# Designing a nanobody against a Deinococcus aminopeptidase

The target is an M1 family aminopeptidase from Deinococcus, possibly just one domain of it. The site is mostly helical, with some loop residues, and mixes aromatic, aliphatic and charged side chains.

Target: MTPANWQDIWLSEGFATYFEDLWVARDAASLKQRVLTRLNKAQASRMPAPYVTLRHDLFAPRVYQRGALVLHALRATVGDAAFQRFLRGYYQRFAYKNVSTPDFIRAAAELTGKPSVTLMLQRWIYDAVMPPFPKS

Starting nanobody: QVQLVESGGGLVQAGGSLRLSCAASGYTVRDLNMGWYRQAPGKERELVAGIIPLFGFIYYADSVKGRFTISRDNAKNTVYLQMNSLKPEDTAVYYCAARELLDLDNDYWGQGTQVTVSS

The two are predicted to dock like this:
């Protein structure tokens, strides 16, 4: 699956960075620490939203760092079971297709069964100021 | 229940190539995240390459990018690591590992295969 438009590049790079976090982490505690490091860096640098509006930002840190944090925040919000249902259904729905940011948000709300994630994802993907990370 | 068996290790001169195989039983490789780790004497085990078959996502450690290629064959229930342009620092025991998608605390490991790269 590929981004529908160049502004949606965070989808491919955010997913890639998210799965890299899973593979590099040795256990759940190490993953939590990697996420905290990303959060602290993004907040300290006031890193802008992952959705890009300027072509020269296509490979800027915002795409990777804030992009991965969208997925970590979604997982923290919906829990592992719902997040795994989302991942499997998202792949089935968009395998070999182009996907836009609105497609991603719609799929997340549908596949998790939690319509409230729509607003949460809109804030995480579009807002210049990063929202607070969901608490357990 | 899941069993992983590595093969294809050996002794090779620097610049040479080897292909490691990891045959899985008890599960299909399609359903598990699969990866290759290595451990040199006196060092901690490190991730070399990983594959998430459901998404086709592939990870490589920086030290092996461009030289190593991970792949899978679902019909043979096997994951491969093609290692090219080998260096003495690649000398290690290579382990195949498997994980469920989100459960980082429940790993399956092979017994390992030795790779020795002479200068």

All structures and changes in binding described here are computed, not measured. Numbering runs sequentially along each chain rather than by an antibody scheme. Substitutions are always in the binder, and each mutant is built on and compared with the baseline, the best design so far.

At the start, the binder's CDR2 covers target F19, W23 and Y91, while CDR3 reaches target L22 to L31 and R75 to Q84.

## G50I/Y59G

What happens when CDR2 gains one side chain and loses another?

Prediction: Affinity is about the same, and the baseline stays. I50 rests against target W23, which glycine only grazed, while G59 gives up tyrosine's contacts with target E20 and V24. Gain and loss may cancel.

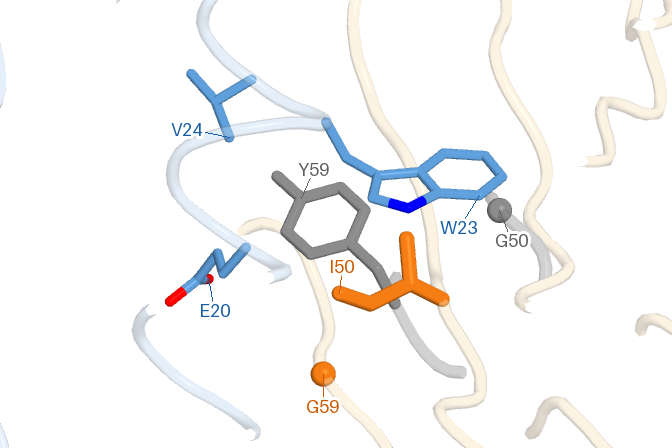
G50I/Y59G is shown with target E20, W23 and V24, with old side chains gray, new ones orange and target residues blue. These views use one predicted model apiece and draw its polar contacts as dashes; the text counts only contacts that most of the models share.

## G50K

How does lysine fare at this CDR2 position?

Prediction: The mutant scores below the baseline and is dropped. No reliable binding arrangement emerges. Glycine lies at the edge of target W23, where a long, charged side chain may be hard to accommodate.

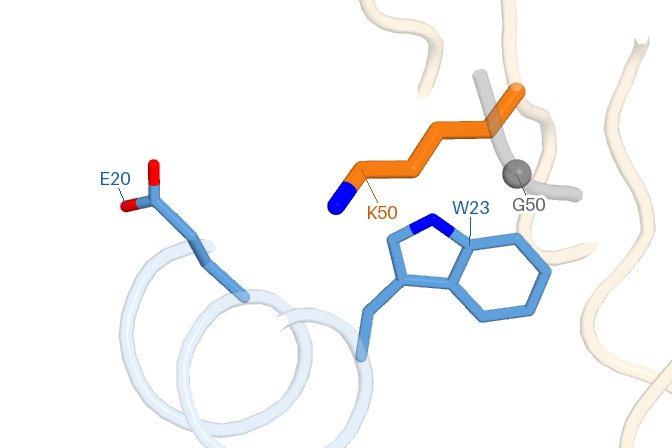
G50K is shown with target E20 and W23.

## I51M

Does a more flexible side chain matter next door in CDR2?

Prediction: Affinity hardly moves, so I51 stays. Both residues only brush target W23, suggesting little direct role in binding.

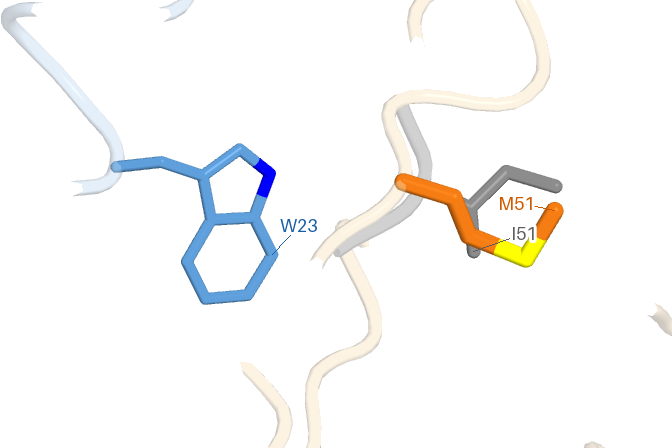
I51M is shown with target W23.

## N33M/L101F/L102F

What do methionine in CDR1 and two phenylalanines in CDR3 do?

Prediction: The mutant scores level with the baseline and is not kept. M33 adds target L22 to its W23 contact, and F101 settles against target F19, Q84 and L87. F102, however, loses leucine's contact with target D80 and its backbone hydrogen bond to target R75, perhaps offsetting the extra packing.

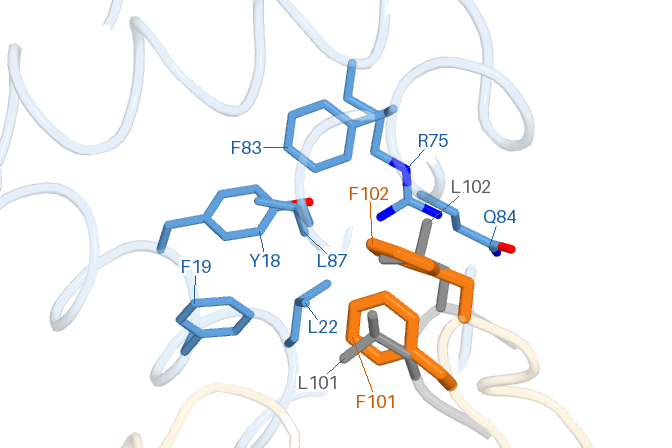
L101F and L102F appear with target F19, R75, F83, Q84 and L87.

## L104D

What follows from an aspartate in this part of CDR3?

Prediction: Affinity is lower, so leucine stays. L104 lies against target D27 and L31, whereas the mutant has no dependable pose. Aspartate plausibly sacrifices hydrophobic contact while bringing like charge toward target D27.

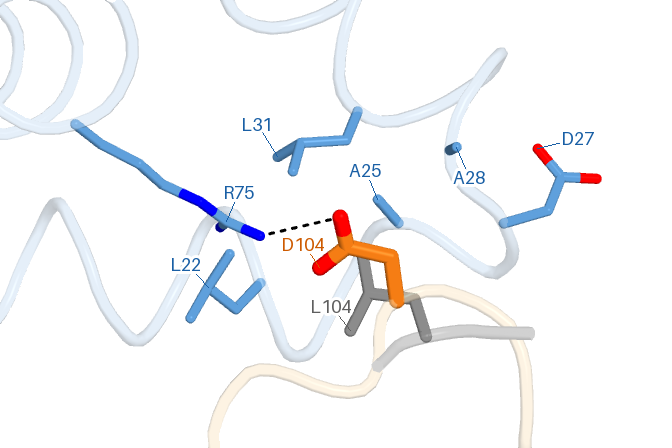
L104D appears with target L22, D27, A28 and L31.

## L54V/L104P

How do compact replacements for leucines in CDR2 and CDR3 compare?

Prediction: Affinity is essentially unchanged, as is the baseline. V54 keeps target R88 but loses packing and a backbone hydrogen bond with target Y91. P104 holds target D27 and trades L31 for A28. Together, these smaller nonpolar residues seem tolerated.

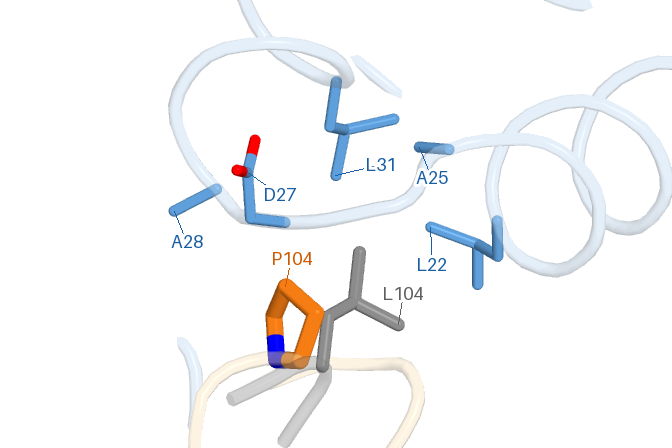
L104P is drawn with target D27, A28 and L31.

## P53G/N106D/D107L

What is the effect of one CDR2 and two CDR3 substitutions together?

Prediction: The mutant scores below the baseline and is set aside. Its placement is uncertain, and none of the original residues touches the target steadily, so contacts do not explain this. Glycine might loosen CDR2, but its effect is not isolated.

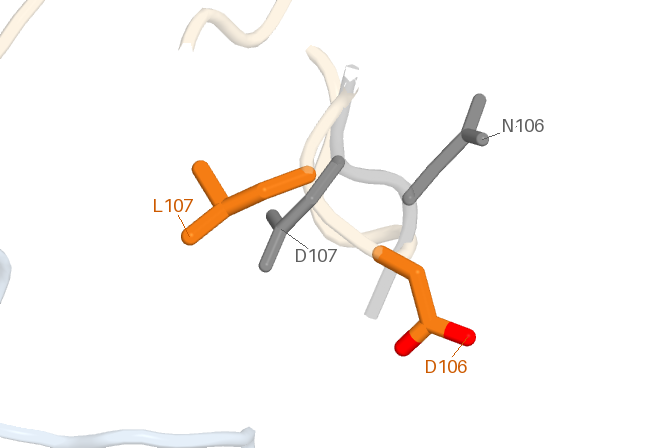
N106D and D107L are laid onto the earlier pose, with no target residue close enough to draw.

## L54Q/L101F/L102F

How do the CDR3 phenylalanines fare with glutamine in CDR2?

Prediction: Affinity is similar, and nothing is carried forward. Q54 retains only packing with target Y91. F101 meets target L87, and F102 leaves the target R75 patch for F19 and L87. Meanwhile binder F55 loses target L87, so the rings may simply redistribute contact.

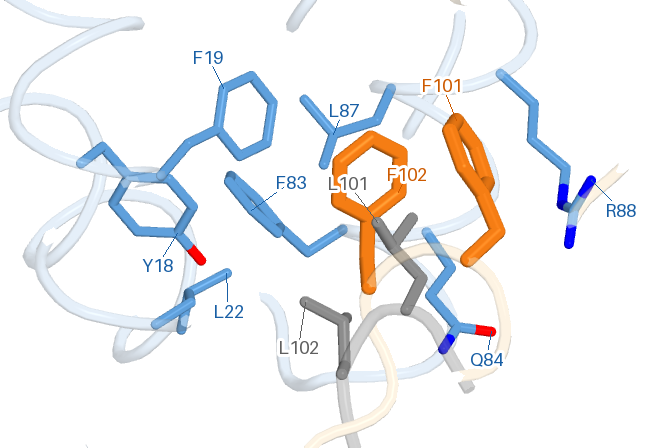
L101F and L102F are drawn with target F19, F83, Q84 and L87.

## M34L/F55I

What comes of branched aliphatic residues in CDR1 and CDR2?

Prediction: The mutant scores alongside the baseline, which stays. Position 34 skims target W23 either way. I55 loses phenylalanine's reach to target M1 and L87 but keeps F19 and Y91, which may be enough hydrophobic cover.

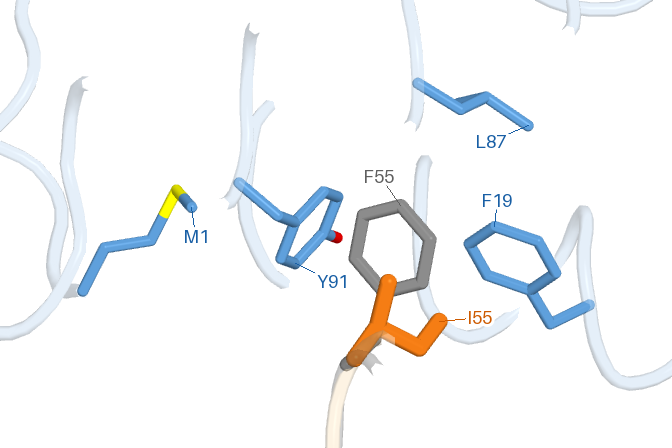
F55I is shown with target M1, F19, L87 and Y91.

## F55Y/F57E/R99K

What happens with a more polar CDR2 and lysine in CDR3?

Prediction: Affinity stays about level, and the mutant is not adopted. The pose shifts, and Y55 hydrogen-bonds to target Y90 while packing near F15. E57 leaves target F19 and W23 and approaches the like-charged target E13. K99 lies against target L22 and W23 without arginine's hydrogen bonds to the target backbone. These gains and costs may balance.

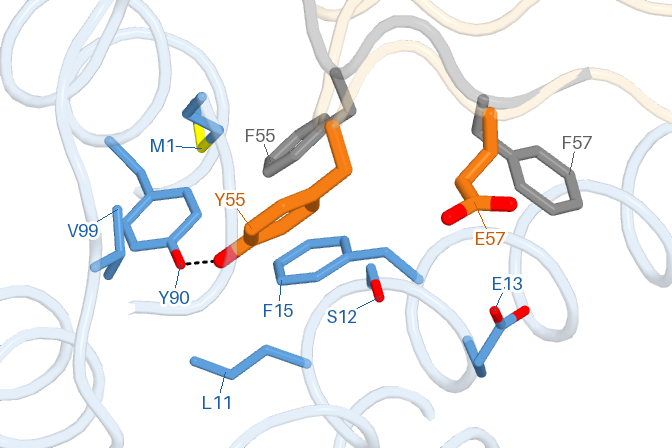
F55Y and F57E appear with target S12, E13, F15 and Y90, the old binder laid onto the new pose.

## L54V

What does valine in CDR2 do alone?

Prediction: There is no clear change in affinity, so L54 remains. V54 still touches target Y91 but loses the backbone hydrogen bond and the packing on target R88. A new salt bridge from binder D31 to target R88 may compensate.

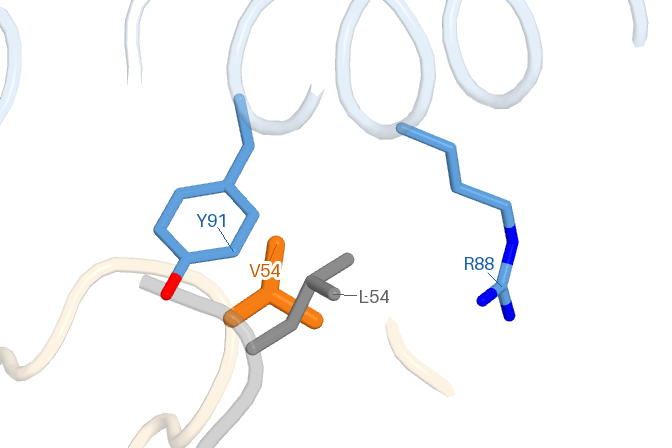
L54V appears with target R88 and Y91.

## N33Q/R99Y/L104P

How does glutamine in CDR1 combine with tyrosine and proline in CDR3?

Prediction: Affinity is much lower, and the baseline holds. No trustworthy pose is found. Originally, N33 touches target W23 and R99 hydrogen-bonds to the backbone of target L22, A25 and R26. Since L104P was tolerated alongside L54V, suspicion falls on the other substitutions or the combination.

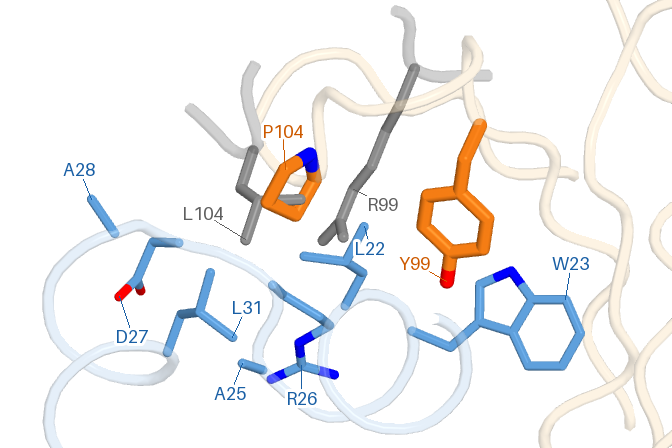
R99Y and L104P are shown with target L22, A25, R26 and D27.

## L104N/D105W

What do adjacent asparagine and tryptophan bring to CDR3?

Prediction: This mutant scores below the baseline and is discarded. With its pose unresolved, the cause is uncertain. It replaces both leucine's hydrophobic contact with target L31 and the aspartate that hydrogen-bonds to the backbone of target A28.

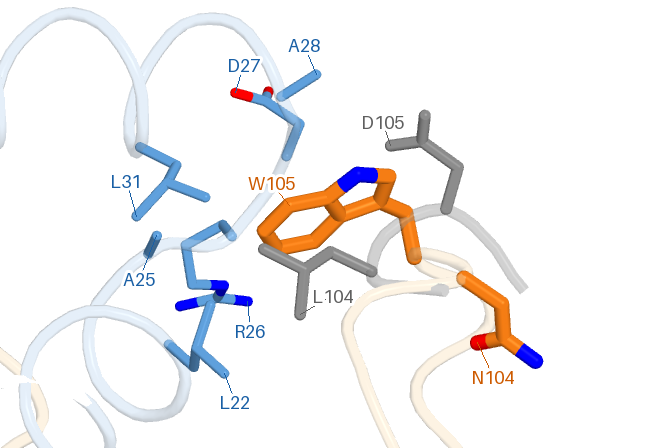
L104N and D105W are shown with target D27, A28 and L31.

## L54W/L104Y

How do aromatics compare with leucines in CDR2 and CDR3?

Prediction: Affinity is much higher, making this the new baseline. W54 trades target Y91 for L87 while keeping R88. Y104 extends leucine's contacts across target A25 to A28, retains L31 and hydrogen-bonds to the backbone of target L22. Binder Y59 also gains a hydrogen bond to target E20. Tyrosine's ring and hydroxyl plausibly suit the target loop, but neither substitution can take sole credit.

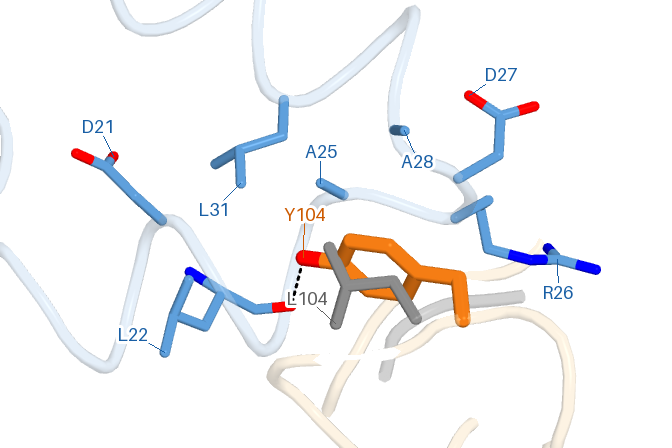
L104Y is drawn with target L22, A25 to A28, and L31.

## W54Y/F57Y/Y104V

What follows from two tyrosines in CDR2 and valine in CDR3?

Prediction: The mutant scores far below the baseline and is dropped. Y54 hydrogen-bonds to target R88 and Y91 but leaves L87, and Y57 exchanges target F19 for E20. V104 loses the hydrogen bond to target L22 and packing on A25 and R26. Reduced loop coverage is one plausible cause, though the CDR2 substitutions may contribute.

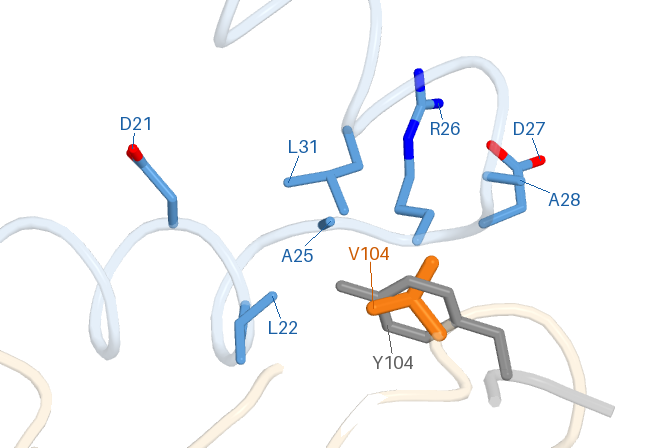
Y104V is drawn with target L22, A25 and R26.

## P53A/N106Y/D107L

What do alanine in CDR2 and tyrosine and leucine in CDR3 do?

Prediction: Affinity is higher, and all three substitutions enter the baseline. A53 and L107 make no lasting target contact, and Y106 only grazes target W23. The effect may be indirect: binder W54 moves from target L87 to Y91, F57 gains target F15, and Y59 gains target W23. D107L also appeared in a lower-scoring mutant, so its companions or the background evidently matter.

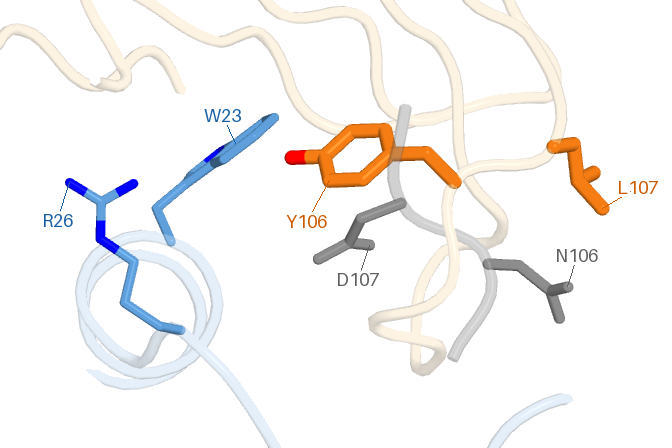
N106Y and D107L appear with target W23 and R26.

## F57N

How does a small amide compare with phenylalanine in CDR2?

Prediction: The mutant scores above the baseline and replaces it. N57 keeps target F19 but releases F15 and A16. The contacts do not explain the gain, although a smaller, neutral polar residue may fit this spot more comfortably.

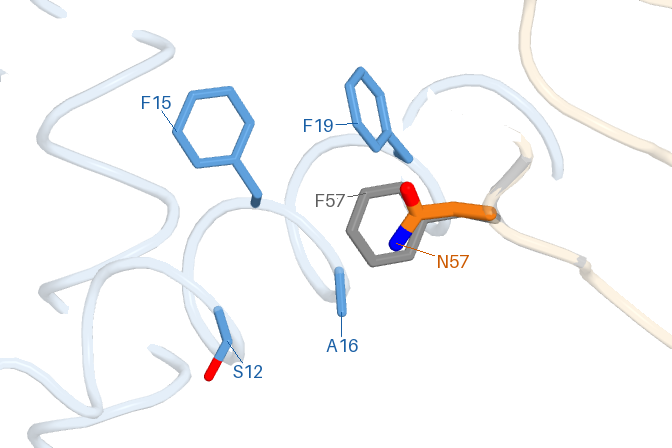
F57N is shown with target F15, A16 and F19.

## R30W/G50K/Y104W

What happens with tryptophans in CDR1 and CDR3 plus lysine in CDR2?

Prediction: Affinity is much lower, and the baseline is retained. W30 gains a hydrogen bond to target Y91, and K50 presses against target W23. W104 still covers much of the target loop and reaches L31, but loses A25 and the hydrogen bond to target L22. That loss may matter, as may G50K, which was unfavorable alone.

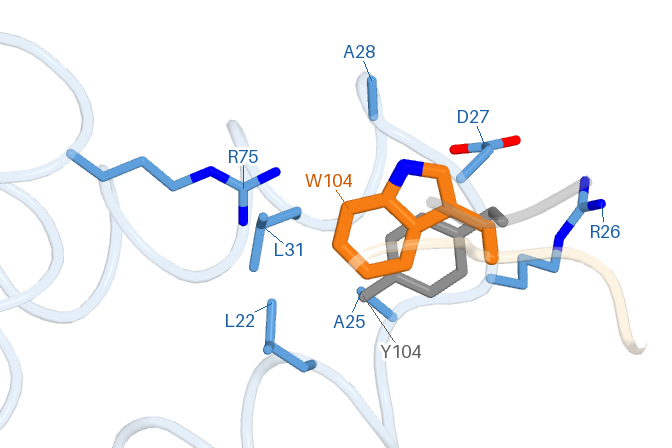
Y104W is shown with target L22, A25, D27 and L31.

## The resulting design

The best design carries P53A/L54W/F57N/L104Y/N106Y/D107L. Its predicted affinity is much higher than that of the starting nanobody, and its interface is modelled with confidence.

Final sequence: QVQLVESGGGLVQAGGSLRLSCAASGYTVRDLNMGWYRQAPGKERELVAGIIAWFGNIYYADSVKGRFTISRDNAKNTVYLQMNSLKPEDTAVYYCAARELLDYDYLYWGQGTQVTVSS

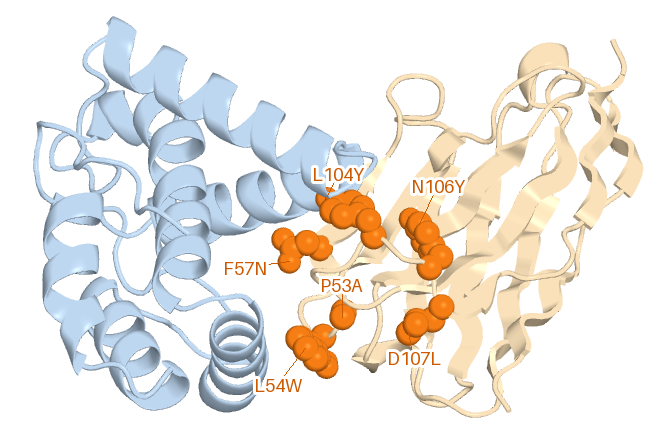
The final complex shows the target in pale blue, the binder in pale orange and side chains that differ from the start as orange spheres.

## What this target wants from a binder

The predictions favor hydrophobic cover over the target's helices. Binder I52 and F55 meet target F19, with F55 also reaching L87, Y90 and Y91, while W54 lies against target R88 and Y91. Binder N33, L47, I52 and Y59 surround target W23, and L102 spans target R75, D80, F83 and Q84. At binder position 57, small, neutral asparagine is preferred to phenylalanine.

Around the target's A25 to D27 loop, the predictions favor side chains that pack and also hydrogen-bond. Binder Y104, introduced together with W54, and R99 both bond to the backbone of target L22, while framework E44 forms a salt bridge with target R26. The A53/Y106/L107 combination is favored as a set despite little direct contact.

The clearest substitutions to avoid are lysine at binder position 50 and aspartate at 104, each predicted to weaken binding alone. Replacing Y104 or introducing R99Y looks risky, though that evidence comes from combined substitutions. Extra hydrophobic bulk or new hydrogen bonds do not by themselves ensure higher predicted affinity.